How can a binder grip a surface where oily side chains lie among acidic ones? Covering a hydrophobic patch is generally favorable, but taking water away from a neighboring carboxylate is costly unless it finds a polar partner. That is the problem a nanobody faces at this site on a bacterial Trm112 family protein. All structures and outcomes here are computed, so each comparison reflects a prediction about the interface rather than a measured affinity.

Target sequence: MHTKDLFYASLICPITRMPLKLMSQDQVQAINDKINHRAIVTLQKQTVTEIFTNGLTTEDGRYFYRIDDDIPILLPDEAMMES

Starting nanobody: QVQLVESGGGLVQPGGSLRLSCAASGSTLSPAKSGWYRQAPGKQRELVAHIIIGVGIEYADSVKGRFTISRDNAKNTVYLQMNSLKPEDTAVYYCNEKYLIGRTPDLPRARLYDSWGQGTQVTVSS

Structure prediction before any mutation:
Amino acid sequence: MHTKDLFYASLICPITRMPLKLMSQDQVQAINDKINHRAIVTLQKQTVTEIFTNGLTTEDGRYFYRIDDDIPILLPDEAMMES
Amino acid sequence: QVQLVESGGGLVQPGGSLRLSCAASGSTLSPAKSGWYRQAPGKQRELVAHIIIGVGIEYADSVKGRFTISRDNAKNTVYLQMNSLKPEDTAVYYCNEKYLIGRTPDLPRARLYDSWGQGTQVTVSS
């Protein structure tokens, strides 16, 4: 386990205030497949069209957040969800 | 537009120390990531150290234990303290900051924006 992985495990969802956890690559691929089928939206119901390589999710799997260049993008407007 | 200006480079003997500074000007944004890269003649630019805000600090293996990165947010300045310098550390050192730019009508999701300095020469030689 890398030091960054432990840090990411300490992060909190900006919408629900629930803990976040690092997505496995299988989880990322599953969401990316849904992105490619236009089945992922933002909180504002905009269709997410761009896939990602690393991310964080809530314990219940309701919200997803990108990690770009090791930076977690923890903005409510950037939260992704299944439509 | 943010401009980054490096300073503190120079000529130093092996075993010596230098402190590099990178001041951001024209800026109101706090960066998501601040770092130092270096490029020796004929080589590719390589990571030296970076701070990922809220995440942590990473160093290249070749500088661990000798270099320390830090940031003074009040001065919008990132520093690289270089100790126990070796001839292999000779390079142009570049400051880089990444800024998170939120979505706008013309930008359909938040994106990272890079800003780079012009570089400062560090030469370690007897």

Residues are numbered sequentially along each chain, not by an antibody scheme. Every substitution is in the binder and is made on the template, the best design so far. At the start, binder CDR1 meets target D69 and I71, CDR2 reaches the target helix bearing K4 and F7, and CDR3 spans target residues that include D68, I73, L75 and E78.

What happens when R103->Q is combined with L112->D? Predicted affinity falls sharply. In the template, binder R103 hydrogen-bonds to target Q46 and forms a salt bridge with target E78, while binder L112 rests against target D68, D69 and I71. The new design cannot be placed reliably. An aspartate beside those acidic target residues would plausibly be repelled, though its effect is not isolated.

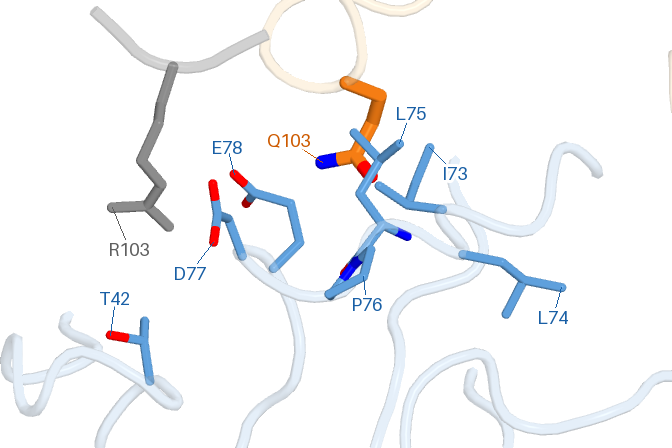
R103->Q is laid onto the template's pose near target T42, L75, D77 and E78, with the old side chain gray, the new one orange and target residues blue. The close-ups each come from a single predicted structure, whose polar contacts are dashed; the text counts only contacts that most of the models share.

How does a design with V55->L and R109->I fare? It scores far below the template. Binder V55 nestles among target K4, F7, Y8 and P72, and binder R109 pairs with target E50 and D68. No dependable binding geometry emerges after the change. Leucine may crowd the valine's site, and isoleucine cannot form salt bridges, so either could be responsible.

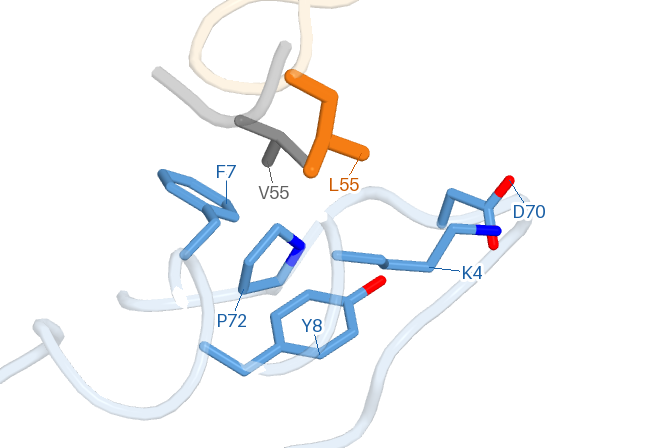
V55->L is shown among target K4, F7, Y8, D70 and P72.

What do G54->L and R103->G do together? Predicted affinity is about the same, and the template is kept. Binder L54 now leans on target P72, while binder G103 gives up the arginine's bonds to target Q46 and E78 and only grazes the surface. Either those bonds are dispensable here or gains elsewhere offset their loss.

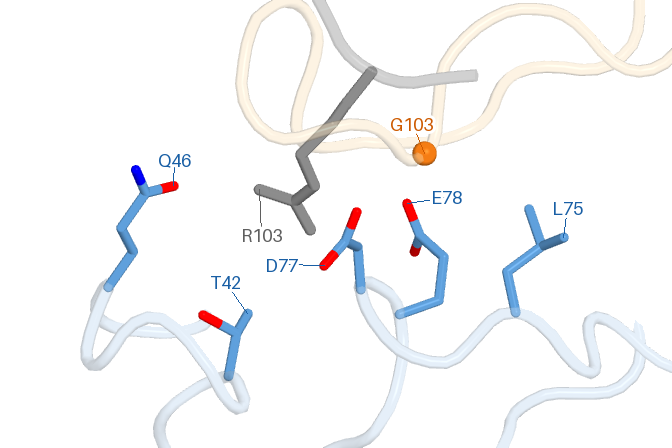
R103->G appears beside target T42, Q46, L75, D77 and E78.

Where do I53->L and I101->V leave the design? It scores level with the template, and neither substitution is adopted. Neither position holds a steady contact with the target before or after, so these conservative swaps probably have little to act on in this pose.

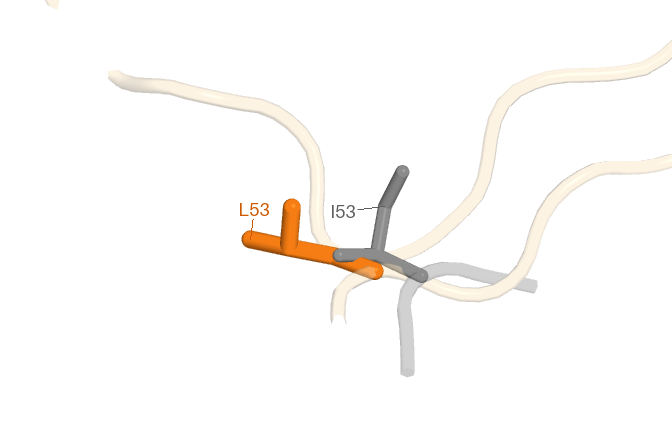
I53->L is shown with no target residue close enough to draw.

What follows from L100->Y with R111->H? Predicted affinity hardly moves, so the template stays. Binder Y100 retains the leucine's contacts with target I73 and L75 and adds a hydrogen bond to the backbone of target P72. Binder H111 loses the arginine's salt bridge to target E50. The hydrophobic patch seems to accept an aromatic ring, although a gain and a loss could be cancelling.

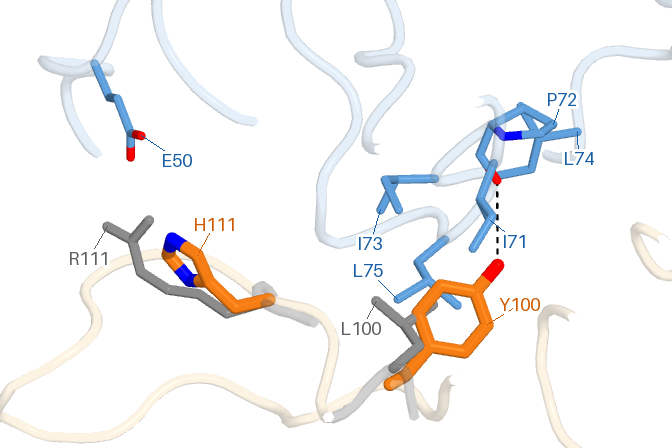
L100->Y and R111->H are drawn with target E50, P72, I73 and L75.

How do G54->R and A110->G affect the prediction? They are predicted to impair binding. Binder R54 merely brushes target L11 and L74, finding no partner for its charge. Binder G110 keeps the backbone hydrogen bond to target E78 but loses the alanine's packing against it. An unpaired charge near oily residues or a looser CDR3 might account for the decline.

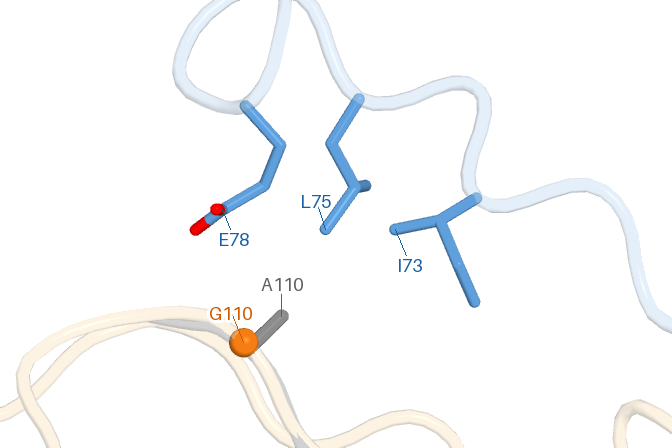
A110->G is shown near target I73, L75 and E78.

What is the effect of K33->L plus R111->Y? Predicted affinity is much lower, and the binder's placement becomes uncertain. Binder K33 lies along target I71 and hydrogen-bonds to the backbone of target D69. Leucine could imitate the lysine's hydrocarbon stem but not its polar tip. The salt bridge from binder R111 to target E50 is also forfeited, but its loss is tolerated in the H111 design, so suspicion leans toward position 33.

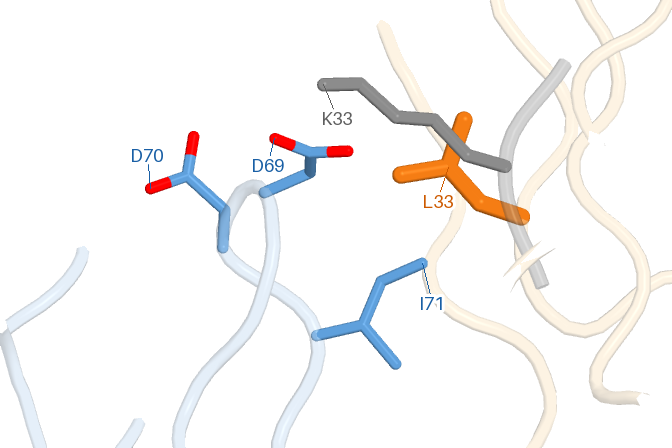
K33->L is seen against target D69, D70 and I71.

How does R103->Y with L112->I compare with the template? It scores below it. Binder Y103 settles against target D77 in place of the arginine's polar bonds to target Q46 and E78. Binder I112 still meets target D68 and I71 but no longer D69. Isoleucine's different branching may fit this loop less well, though the tyrosine could share the cost.

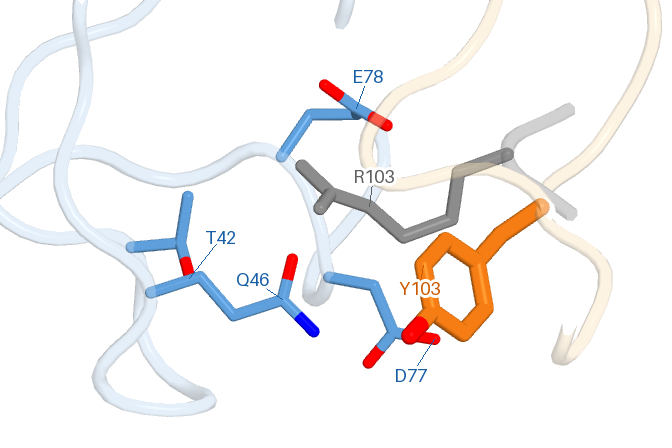
R103->Y is drawn beside target T42, Q46, D77 and E78.

What if K33->H accompanies L100->Y? Predicted affinity falls, and the complex has no trustworthy geometry. Since binder Y100 is tolerated over target I73 and L75 in an earlier design, histidine is the likelier cause. Shorter than lysine and usually neutral, it may be unable to reproduce the bond to the backbone of target D69.

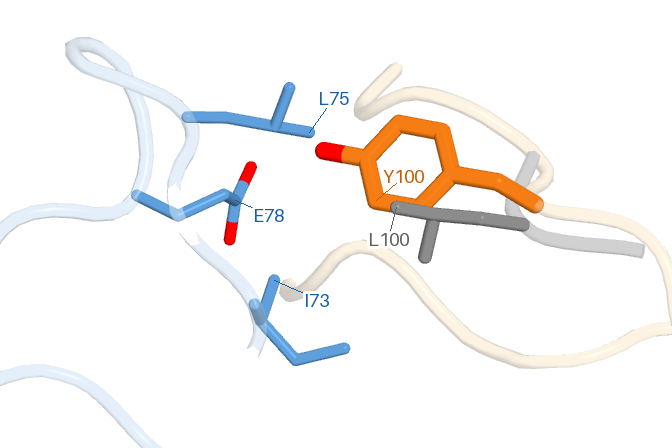
L100->Y is laid onto the template's pose near target I73, L75 and E78.

What comes of pairing R103->P with R111->F? Predicted affinity rises, and this design becomes the template. Binder P103 rests on target D77 instead of bonding to target Q46 and E78, and binder F111 abandons target E50 without finding a steady new partner. Meanwhile, binder R109 moves its salt bridge from target D68 to E78 and lies against target T42. A rearranged CDR3 may be the benefit, but the substituted residues' own contacts do not explain it.

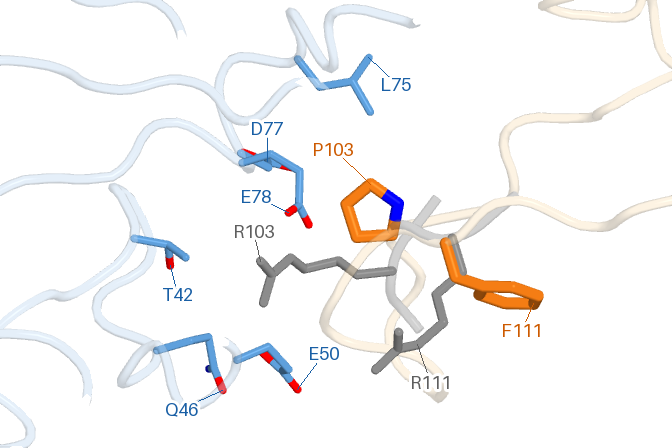
R103->P and R111->F are shown with target T42, Q46, E50, D77 and E78.

How does this template respond to E58->D and A110->R? Predicted affinity is lower. Binder E58 forms a salt bridge with target K4, which the shorter aspartate apparently cannot reach. Binder R110 gains salt bridges to target E50, D68 and E78, but it approaches the positive target R66, and binder R109 loses its packing. The new charge pairs seem insufficient to cover these costs.

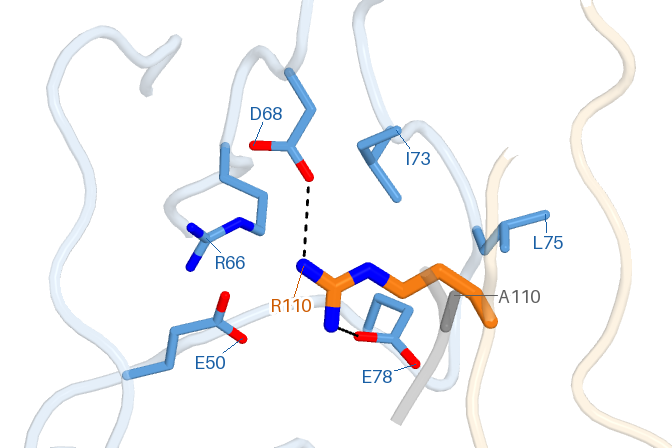
A110->R appears among target E50, R66, D68 and E78.

What results from V55->N and P103->H? The pair is predicted to impair binding, and the pose shifts. Where binder V55 fits among target K4, F7, Y8 and P72, asparagine only skims F7. Binder H103 also loses the proline's contact with target D77. A polar amide probably suits the valine's largely hydrophobic site poorly, though both substitutions may contribute.

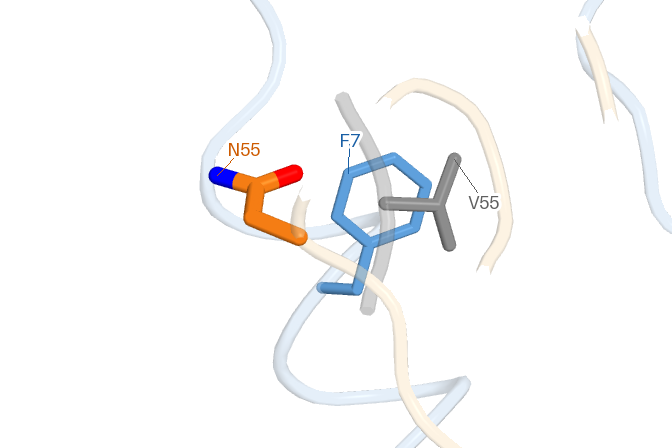
V55->N is shown near target F7, with the old binder laid onto the new pose.

How do G54->Y, L100->N and G102->A perform together? The design scores far below the template and has no reliable pose. The binder's glycines only graze the target, whereas binder L100 covers target I73 and L75. Asparagine is a poor chemical match for that patch, and replacing glycines may strain the loops, but these effects cannot be separated.

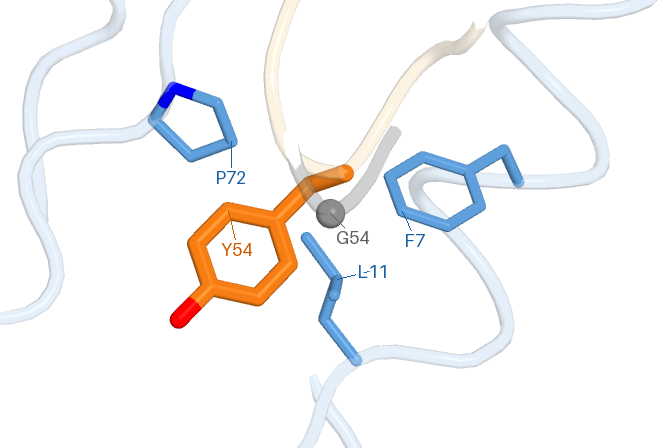
G54->Y is drawn with target F7, L11 and P72.

Where does a design with E58->L and L112->V stand? Its predicted affinity is lower, and the binder sits differently on the target. Binder L58 lies against target Q46 instead of pairing with target K4. Binder V112 leaves the leucine's site on target D68, D69 and I71 and just reaches target L75, while binder K98 loses its salt bridge to target D69. Removing a charge pair and trimming a hydrophobic anchor may together let the binder slide.

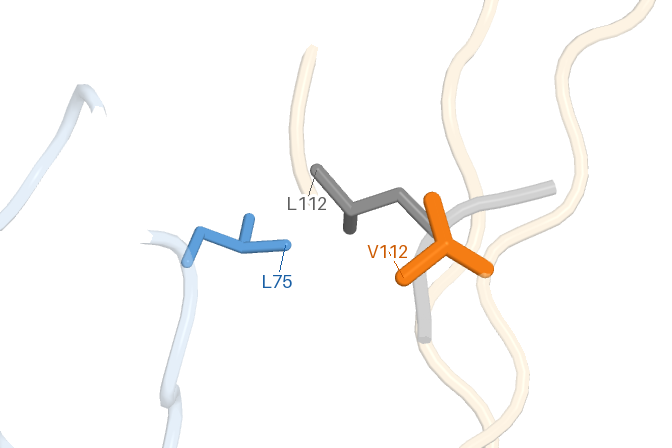
L112->V appears near target L75, with the old binder laid onto the new pose.

What is the outcome of K33->S, P103->L and R109->M? They are predicted to impair binding severely, and the model cannot settle on a placement. In the template, binder K33 bonds to the backbone of target D69, binder P103 touches target D77, and binder R109 pairs with target E78. Serine is probably too short for the lysine's role, and methionine lacks the arginine's charge. This fits the earlier losses involving positions 33 and 109 without singling out either.

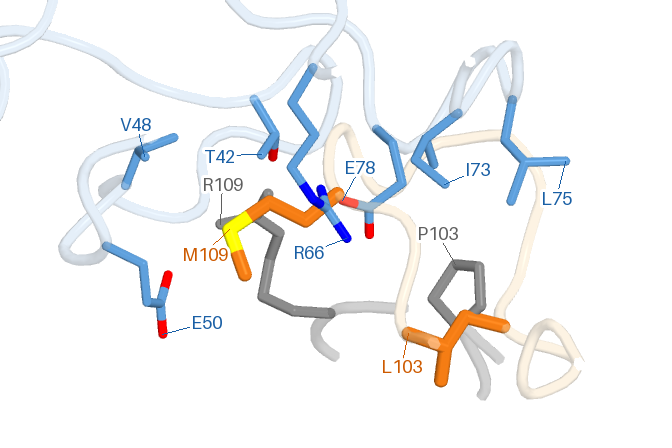
R109->M and P103->L are laid onto the template's pose near target T42, E50, R66, L75 and E78.

What about G54->I with A110->T? Predicted affinity falls steeply, leaving the new contacts uncertain. In the template, binder G54 only brushes target L11, while binder A110 sits against target E78 and hydrogen-bonds through its backbone to target R66 and E78. Both incoming side chains branch close to the backbone, which could disturb loop shapes that glycine and alanine allow.

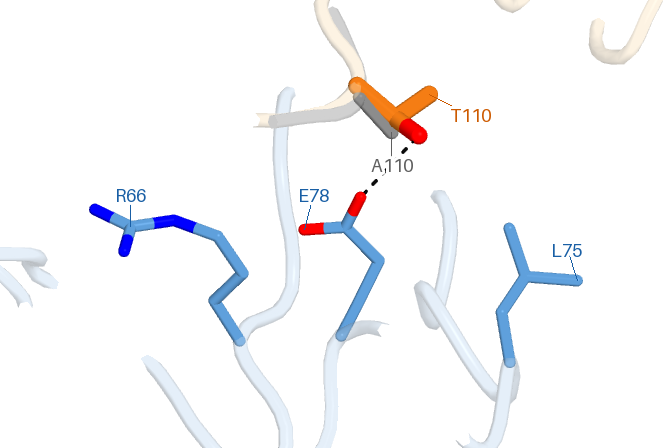
A110->T is shown beside target R66, L75 and E78.

How does G56->F fare alongside P103->R? The design scores above the template and replaces it. Where glycine hardly reaches target F7, binder F56 spreads over target T3, K4 and F7, and binder I52 and I53 also close in on F7, although binder V55 loses touch with target Y8. The restored binder R103 regains its bonds to target Q46 and E78. Fuller coverage of the target helix is a plausible source of the gain, but the arginine may contribute too.

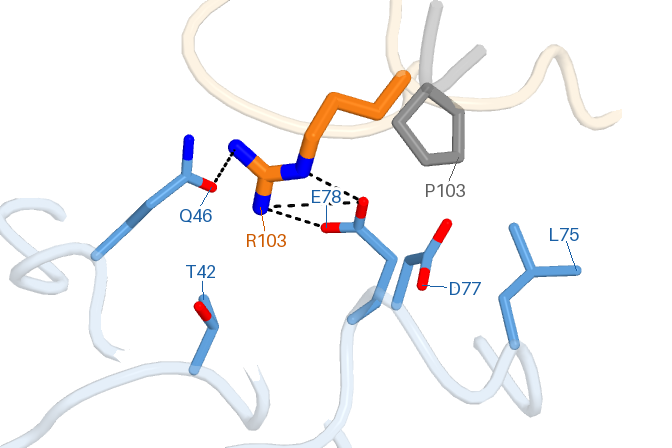
P103->R is drawn with target T42, Q46, L75, D77 and E78.

What do I53->L, K98->H and G102->E do to this template? Predicted affinity is higher, and all three are carried forward. Binder L53 meets target F7 and P72, just as the isoleucine does. Binder H98 stays against target D69 and I71 but gives up the salt bridge to D69. Binder E102 makes fuller contact with target L75 than glycine does, and binder R103 gains a salt bridge to target D77 while losing its hydrogen bond to target Q46. A better-seated CDR3 is one possible reason, though these mixed changes point to no single cause.

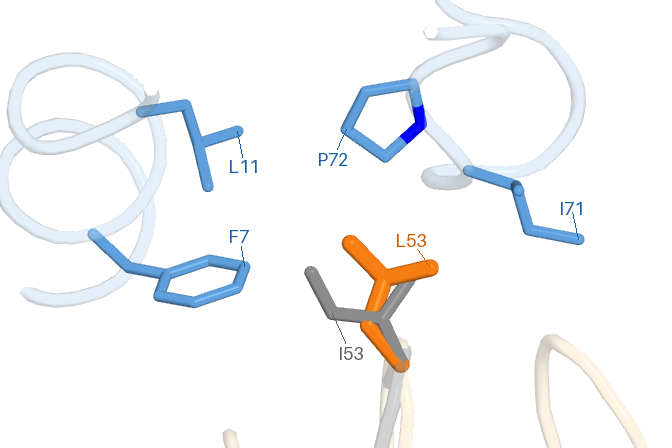
I53->L is seen with target F7, L11, I71 and P72.

What happens with I52->W, V55->W and F56->W? The design scores far below the template. All three rings find the target: binder W52 adds target K4 and F7 to its contact with D70, binder W55 stays on target F7, and binder W56 keeps target T3 and F7 while trading K4 for L6. However, binder K33 loses its bonds to target D69 and D70, and binder E58 loses its salt bridge to target K4. So much bulk may push these polar partners apart.

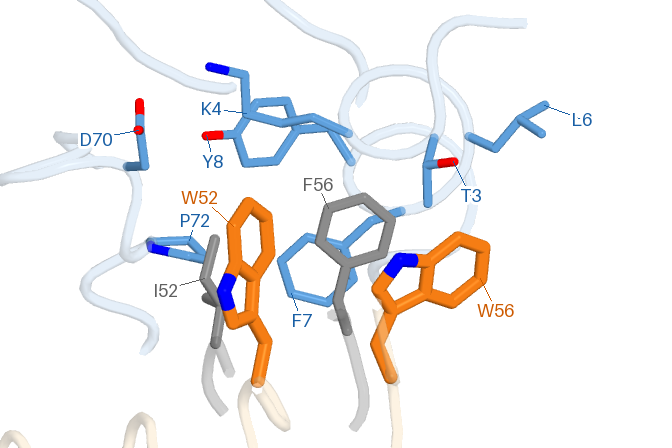
I52->W and F56->W are shown among target T3, K4, L6, F7 and D70.

The best design overall carries I53->L, G56->F, K98->H, G102->E and R111->F, with arginine back at position 103. Its predicted affinity is far higher than that of the starting nanobody, and its interface is modelled with confidence.

Final nanobody: QVQLVESGGGLVQPGGSLRLSCAASGSTLSPAKSGWYRQAPGKQRELVAHIILGVFIEYADSVKGRFTISRDNAKNTVYLQMNSLKPEDTAVYYCNEHYLIERTPDLPRAFLYDSWGQGTQVTVSS

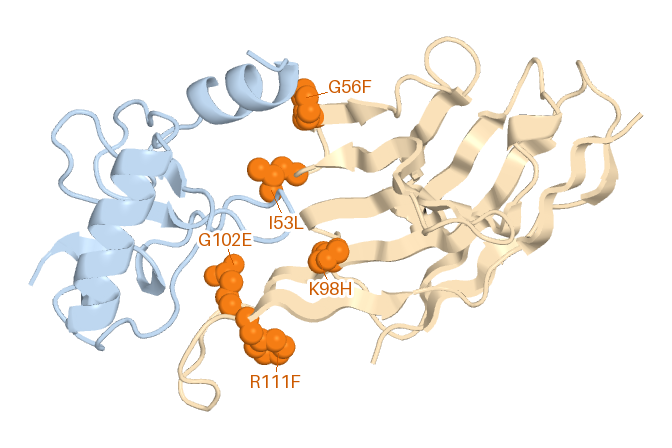
The whole final complex is shown with the target pale blue, the binder pale orange and the side chains that differ from the start as orange spheres.

What, then, does this target want from a binder? The predictions favor well-fitted hydrophobic side chains bordered by specific polar bonds. In CDR2, binder L53, V55 and F56 gather around target F7, and binder E58 has the length and charge to pair with target K4. In CDR1, binder A32 and K33 cover target I71, with the lysine's tip reaching target D69 and D70. In CDR3, the predictions favor leucine or tyrosine at binder position 100 over target I73 and L75, leucine at 112 against target D68 and I71, and arginine at 109 with a small alanine at 110 beside target E78. Binder R103 pairs with target D77, but that position tolerates other residues, and the salt bridges from binder positions 98 and 111 appear dispensable.

The predictions disfavor designs that replace binder K33, V55, E58, R109, A110 or L112, put a polar amide on the hydrophobic patches, or crowd CDR2 with tryptophans. Because every substitution is tested in company, these preferences remain inferences about individual positions. Together they suggest that extra packing helps when the surrounding polar anchors stay in place.